Student: The target is a response regulator from Brevibacillus, possibly just one domain of it.

Target sequence: MSTAMLYYLAWHEDDWLDEVLDRFPEINAIVPSVKTFELLAKQRESGEVERAVLVLNAAVEQERCKEFLRLFQEHPQLSADPLYIVGLKPEEEEAWQEAYPHAKIIVITGFAVEFDYDAVLARMEIDLEGAH

Starting minibinder, 67 residues: GESAEERRRARREIIALIFAAADGGVSEDAAFAIFLLFQVDDDDDSSSSVLERAQRIVDEAAARRRQ

What is the site like?

Tutor: It spans helices, strands and loops of the target, with acidic Glu13, Asp18 and Glu26, nonpolar Leu21, Ile30 and Leu39, and basic Lys35. The binder faces it with its first two helices. All structures and binding effects here are computed predictions, not laboratory measurements.

Student: The first round pairs p.Phe19Tyr with p.Ala22His in the binder. Is that worth synthesizing for tighter binding?

Tutor: Likely yes: it is predicted to bind better and becomes the current lead. In helix 1, binder Tyr19 gains a hydrogen bond to the backbone of target Ala10, while position 22 shifts from target Trp11 to Val31. The added hydroxyl may anchor the ring, though either edit could be responsible.

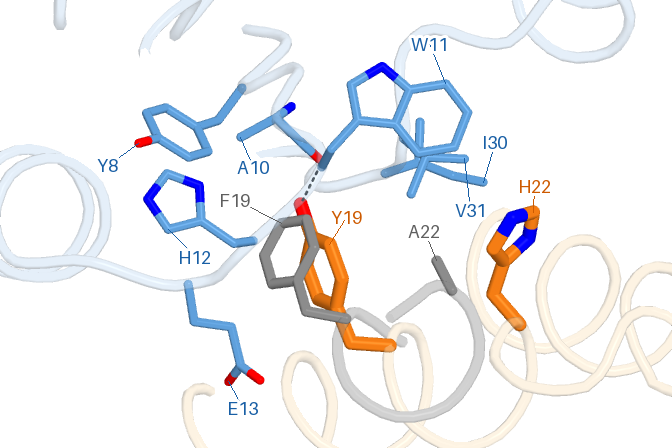
Edits p.Phe19Tyr and p.Ala22His near target Ala10, Trp11 and Val31, with old side chains gray, new ones orange and target residues blue. Dashes in these pictures mark polar contacts in a single prediction; the text goes by what most predictions agree on, which may be fewer bonds.

Student: Would swapping the current lead for its p.Phe35Met variant improve our hit?

Tutor: No, it is a predicted setback. In helix 2, binder Phe35 rests against target Tyr7, Asn28, Ala29, Ile30 and Leu39. Methionine keeps only Ile30, so its flexible chain probably fits this patch less well.

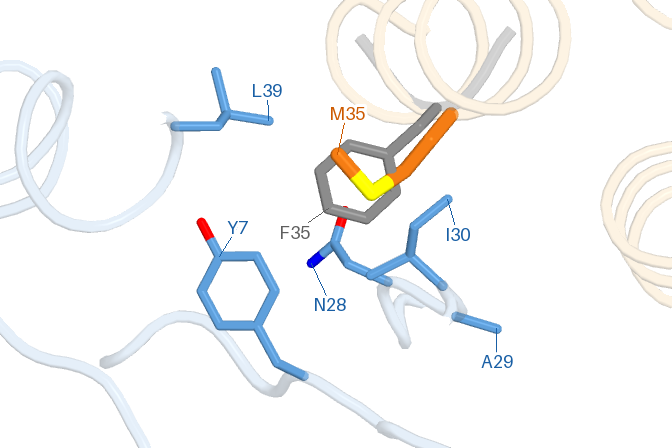
Edit p.Phe35Met beside target Tyr7, Asn28, Ile30 and Leu39.

Student: Tell me plainly whether p.Ala31Pro with p.Phe35Leu helps or harms binding.

Tutor: It helps in the model, and both edits are kept. Binder position 31 only grazes target Ile30, before and after. Leu35 retains target Asn28 and Ile30, while binder Gln39 gains a hydrogen bond to that asparagine and binder Phe38 reaches target Glu26. Helix 2 may settle differently, but neither edit can take sole credit.

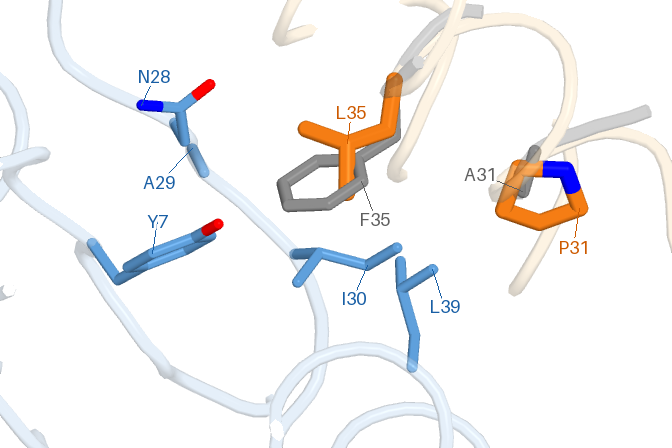
Edits p.Ala31Pro and p.Phe35Leu near target Asn28 and Ile30.

Student: Is p.Phe38Met something I'd regret ordering?

Tutor: No, predicted binding improves, and it joins the current lead. Binder Phe38, in helix 2, lies against target Glu26 and Ile27, whereas methionine just brushes the latter. Binder Gln39 also loses a hydrogen bond to target Tyr7, so the contacts don't explain the gain.

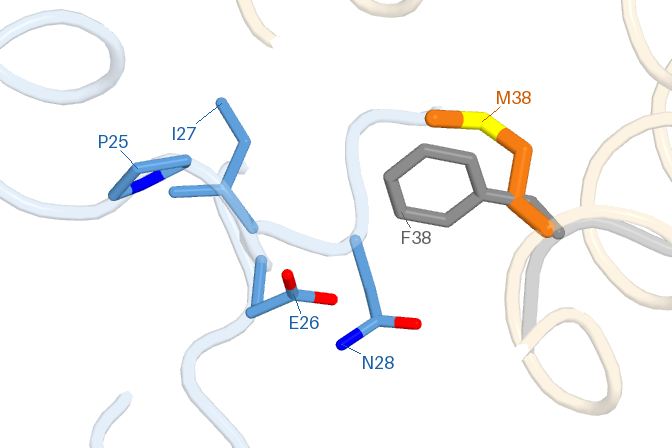
Edit p.Phe38Met beside target Glu26 and Ile27.

Student: Can the p.Phe32Asp variant out-bind the current lead?

Tutor: No, it is predicted to fall far short. Binder Phe32, in helix 2, covers target Ile30, Lys35 and Thr36; with aspartate, the binder cannot be placed reliably. A short, charged group is probably a poor substitute for that broad nonpolar surface.

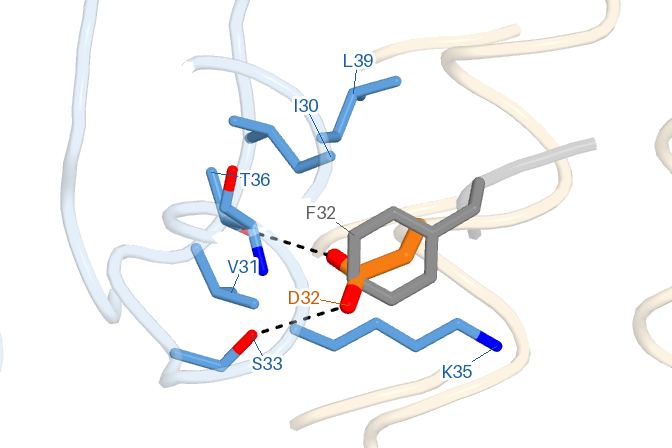
Edit p.Phe32Asp with target Ile30, Lys35 and Thr36.

Student: Is a variant with p.Arg11Ile and p.Ala62Glu worth making?

Tutor: No, it is expected to bind far worse. In helix 1, binder Arg11 forms a salt bridge with target Glu26 and a hydrogen bond to the backbone of target Pro25. Isoleucine's side chain can do neither. Binder position 62, in helix 3, has no stable contact either way, making the lost arginine the likelier cause.

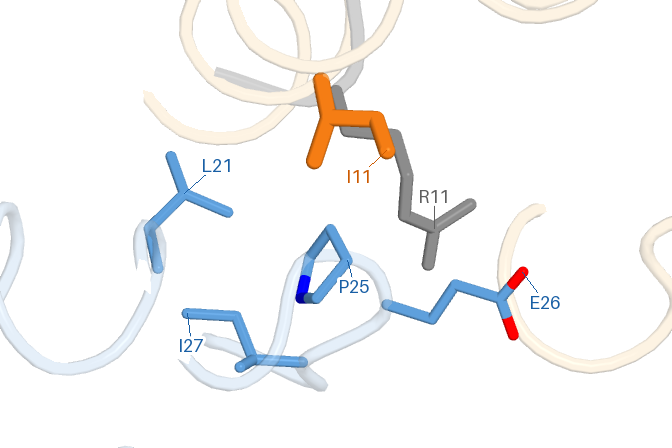
Edit p.Arg11Ile near target Pro25 and Glu26.

Student: Would switching to p.Asp42Ala be an improvement?

Tutor: No, it is a lateral change in the predictions, so the current lead stays. This binder loop position makes no lasting target contact with either side chain, which probably explains the tolerance.

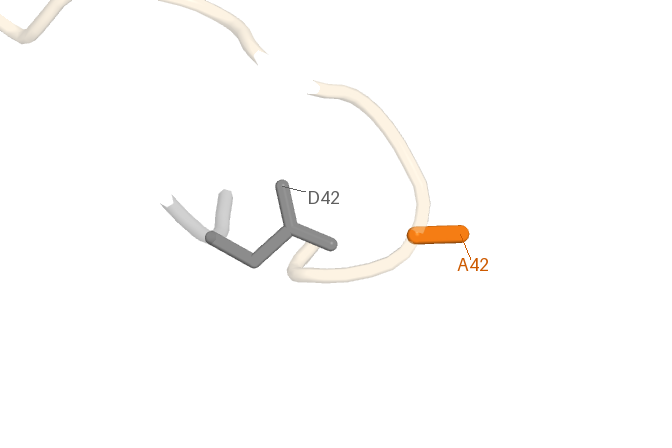
Edit p.Asp42Ala, with the old binder laid onto the new pose and no target residue close enough to draw.

Student: Does p.Glu28Lys with p.Leu35Ile help or harm?

Tutor: It harms predicted binding severely. Binder Glu28, in a loop, touches target Lys35, and binder Leu35 meets target Asn28 and Ile30; the variant has no dependable pose. The two lysines might repel, and isoleucine's branching near the backbone might suit the helix poorly, but this round cannot separate those ideas.

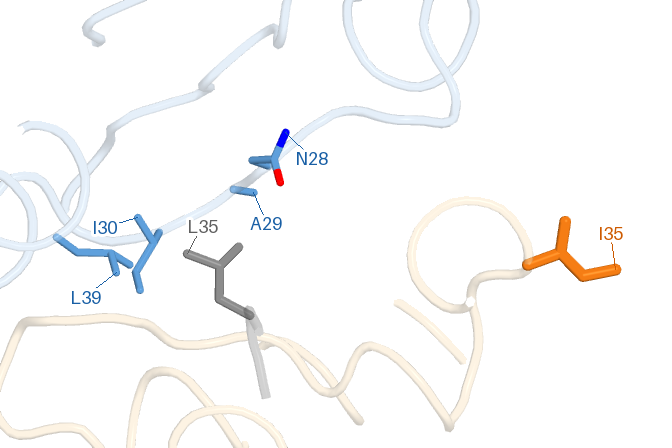
Edit p.Leu35Ile, laid onto the earlier design's pose, near target Asn28 and Ile30.

Student: Would I regret ordering p.Arg7Leu with p.Glu28Asp?

Tutor: Probably; modelled binding gets far worse. Leucine removes the salt bridge from binder Arg7, in helix 1, to target Glu26, and binder Arg11 loses its own bridge there. Binder Asp28 gains a backbone hydrogen bond with target Lys35, but the lost charge pairing seems to matter more.

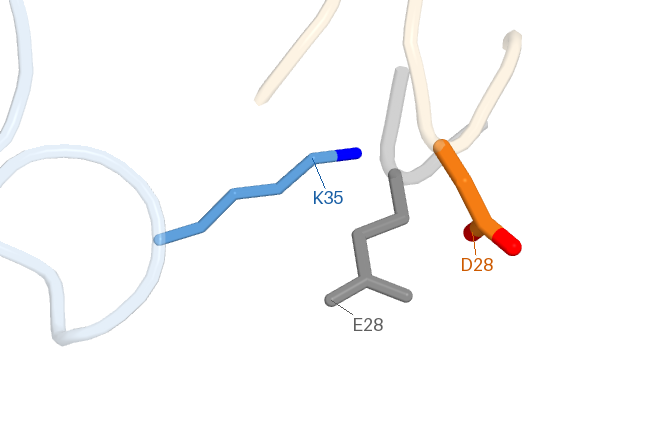
Edit p.Glu28Asp beside target Lys35.

Student: Can p.Arg8Asn with p.Tyr19Val beat the current lead?

Tutor: No, its computed binding falls far short. In helix 1, binder Arg8 leans on target Leu21 and Asp22, while binder Tyr19 touches target Ala10, His12, Glu13, Ile30 and Val31. The variant's placement is uncertain. Valine lacks tyrosine's reach and hydroxyl, though the shorter asparagine may contribute too.

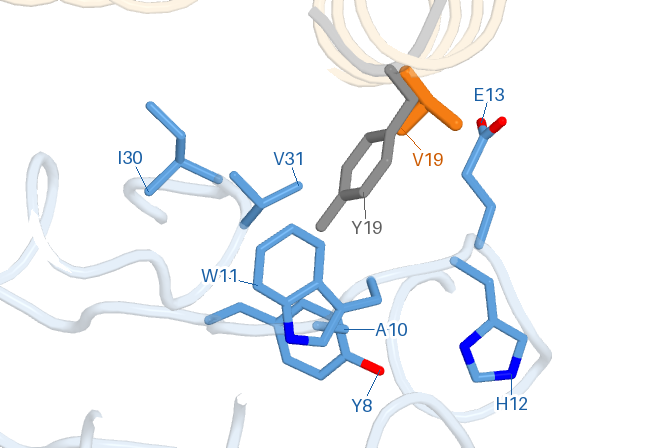
Edit p.Tyr19Val, laid onto the earlier design's pose, near target Ala10, His12 and Val31.

Student: Is p.Glu28Asp with p.Ser49Lys worth synthesizing?

Tutor: Likely yes: predicted binding improves, and both edits carry forward. Binder Asp28 again replaces simple contact with target Lys35 by a backbone hydrogen bond, and binder Tyr19 adds one to the backbone of target Ile30. Binder position 49, in helix 3, has no persistent contact before or after. Neither edit is isolated, but this suggests that p.Arg7Leu drives the earlier setback involving Asp28.

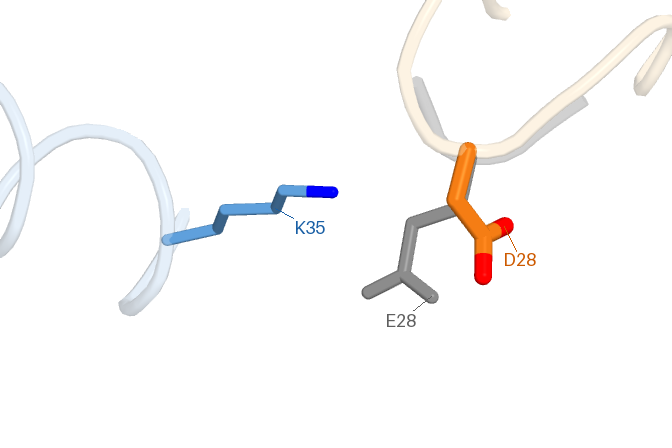
Edit p.Glu28Asp next to target Lys35.

Student: Would adopting p.Arg11Met with p.Arg12His improve our hit?

Tutor: No, it is a large predicted setback. Binder Met11 loses the bonds to target Pro25 and Glu26. Next door, binder His12 still touches target Leu21 but gives up salt bridges to target Glu13 and Asp18. These acids appear to favor long, positive side chains, and histidine is shorter and mostly neutral.

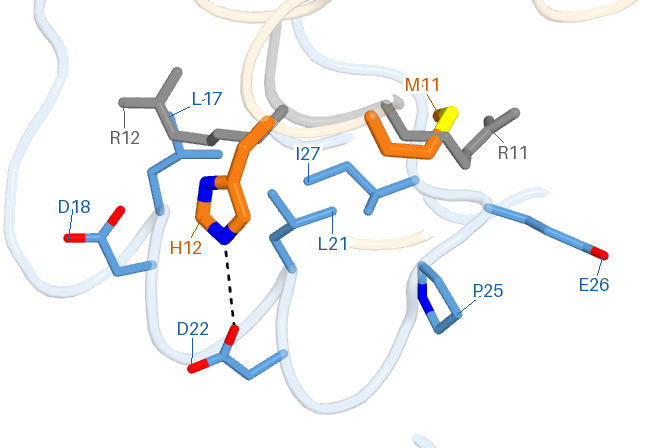
Edits p.Arg11Met and p.Arg12His near target Asp18, Leu21 and Glu26.

Student: Plainly, does p.Arg11Ile with p.Phe32Val help or harm?

Tutor: It greatly harms modelled binding. Binder Ile11 merely skims target Leu21 and Pro25, and both salt bridges to target Glu26 vanish. Binder Val32 keeps target Lys35 and picks up Leu39, but leaves Ile30 and Thr36. Both edits plausibly cost something.

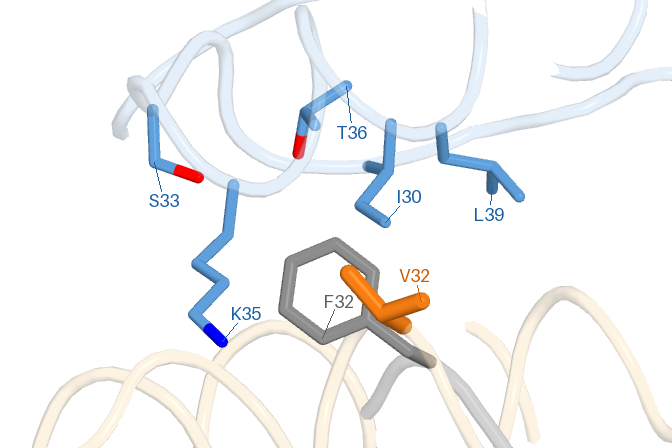
Edit p.Phe32Val among target Ile30, Lys35, Thr36 and Leu39.

Student: Is p.Arg7Lys with p.Arg11Ile an order I'd regret?

Tutor: Probably; expected binding is far worse. Both binder arginines pair with target Glu26, and without them no trustworthy pose emerges. Lysine keeps its charge, so I suspect isoleucine more, although position 11 is never edited alone in these rounds.

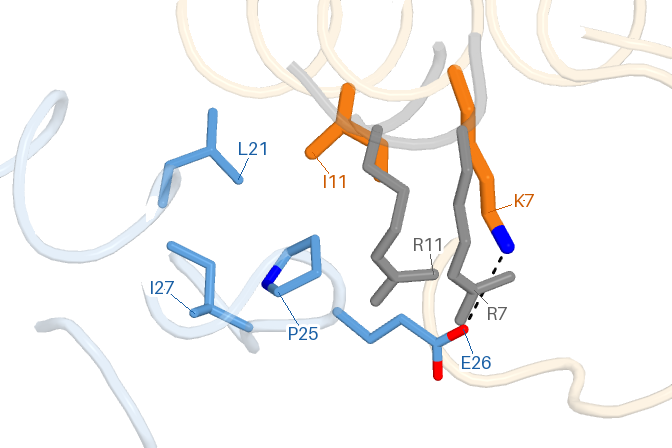
Edits p.Arg7Lys and p.Arg11Ile near target Pro25 and Glu26.

Student: Can p.Arg7Lys with p.Arg53Glu out-bind the current lead?

Tutor: No, it is predicted to fall short. Binder Lys7 preserves the bridge to target Glu26, and position 53, in helix 3, has no consistent contact either way. Binder Tyr19 loses its hydrogen bond to target Ile30, but other contacts appear, leaving the cause unclear.

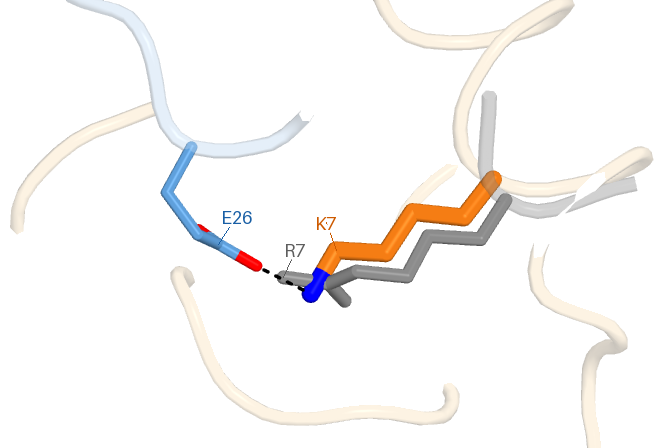
Edit p.Arg7Lys beside target Glu26.

Student: Is p.Asp28Leu with p.Leu35Asn worth making for tighter binding?

Tutor: No, it is predicted to bind far worse. Binder Asp28 bonds with target Lys35, and binder Leu35 sits against target Asn28 and Ile30; the variant finds no convincing placement. Removing a negative charge near lysine, or putting a polar amide against isoleucine, could each be responsible.

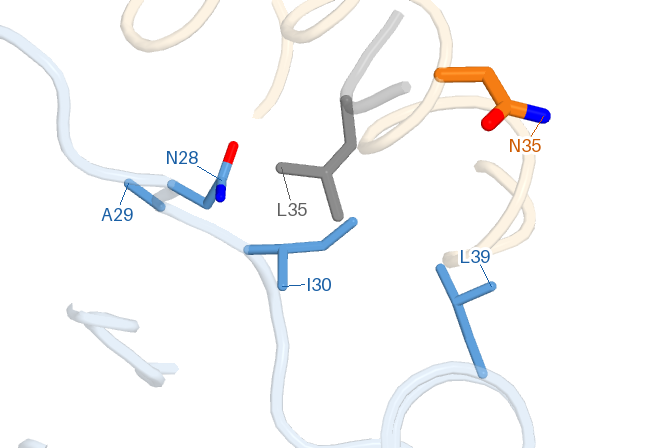
Edit p.Leu35Asn near target Asn28 and Ile30.

Student: Which design comes out best overall?

Tutor: The one carrying p.Phe19Tyr, p.Ala22His, p.Glu28Asp, p.Ala31Pro, p.Phe35Leu, p.Phe38Met and p.Ser49Lys. It is predicted to bind far better than the start, with a confidently modelled interface.

Final sequence: GESAEERRRARREIIALIYAAHDGGVSDDAPFAILLLMQVDDDDDSSSKVLERAQRIVDEAAARRRQ

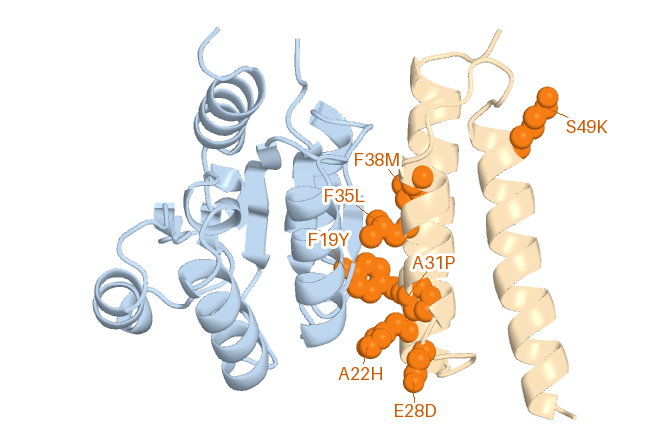
The whole final complex, with the target pale blue, the binder pale orange and side chains that differ from the start as orange spheres.

Student: So what does this target want from a binder?

Tutor: The predictions favor arginines along helix 1: binder Arg7 and Arg11 for target Glu26, binder Arg8 for target Asp22, and binder Arg12 for target Glu13 and Asp18. Further along, binder Ile15 and Ile18 supply nonpolar packing, and Tyr19 offers a ring with hydrogen bonds to the target's backbone.

Around target Ile30, they favor an aromatic residue at binder position 32 and leucine at 35. Binder Asp28 and Asp29 meet target Lys35, while binder Gln39 hydrogen-bonds to target Asn28 and Gln43. Methionine is preferred over phenylalanine at binder position 38, despite touching less.

They argue against removing the helix 1 arginines, shrinking binder Tyr19 or Phe32, or giving up the acid at position 28, though most of that evidence comes from paired edits.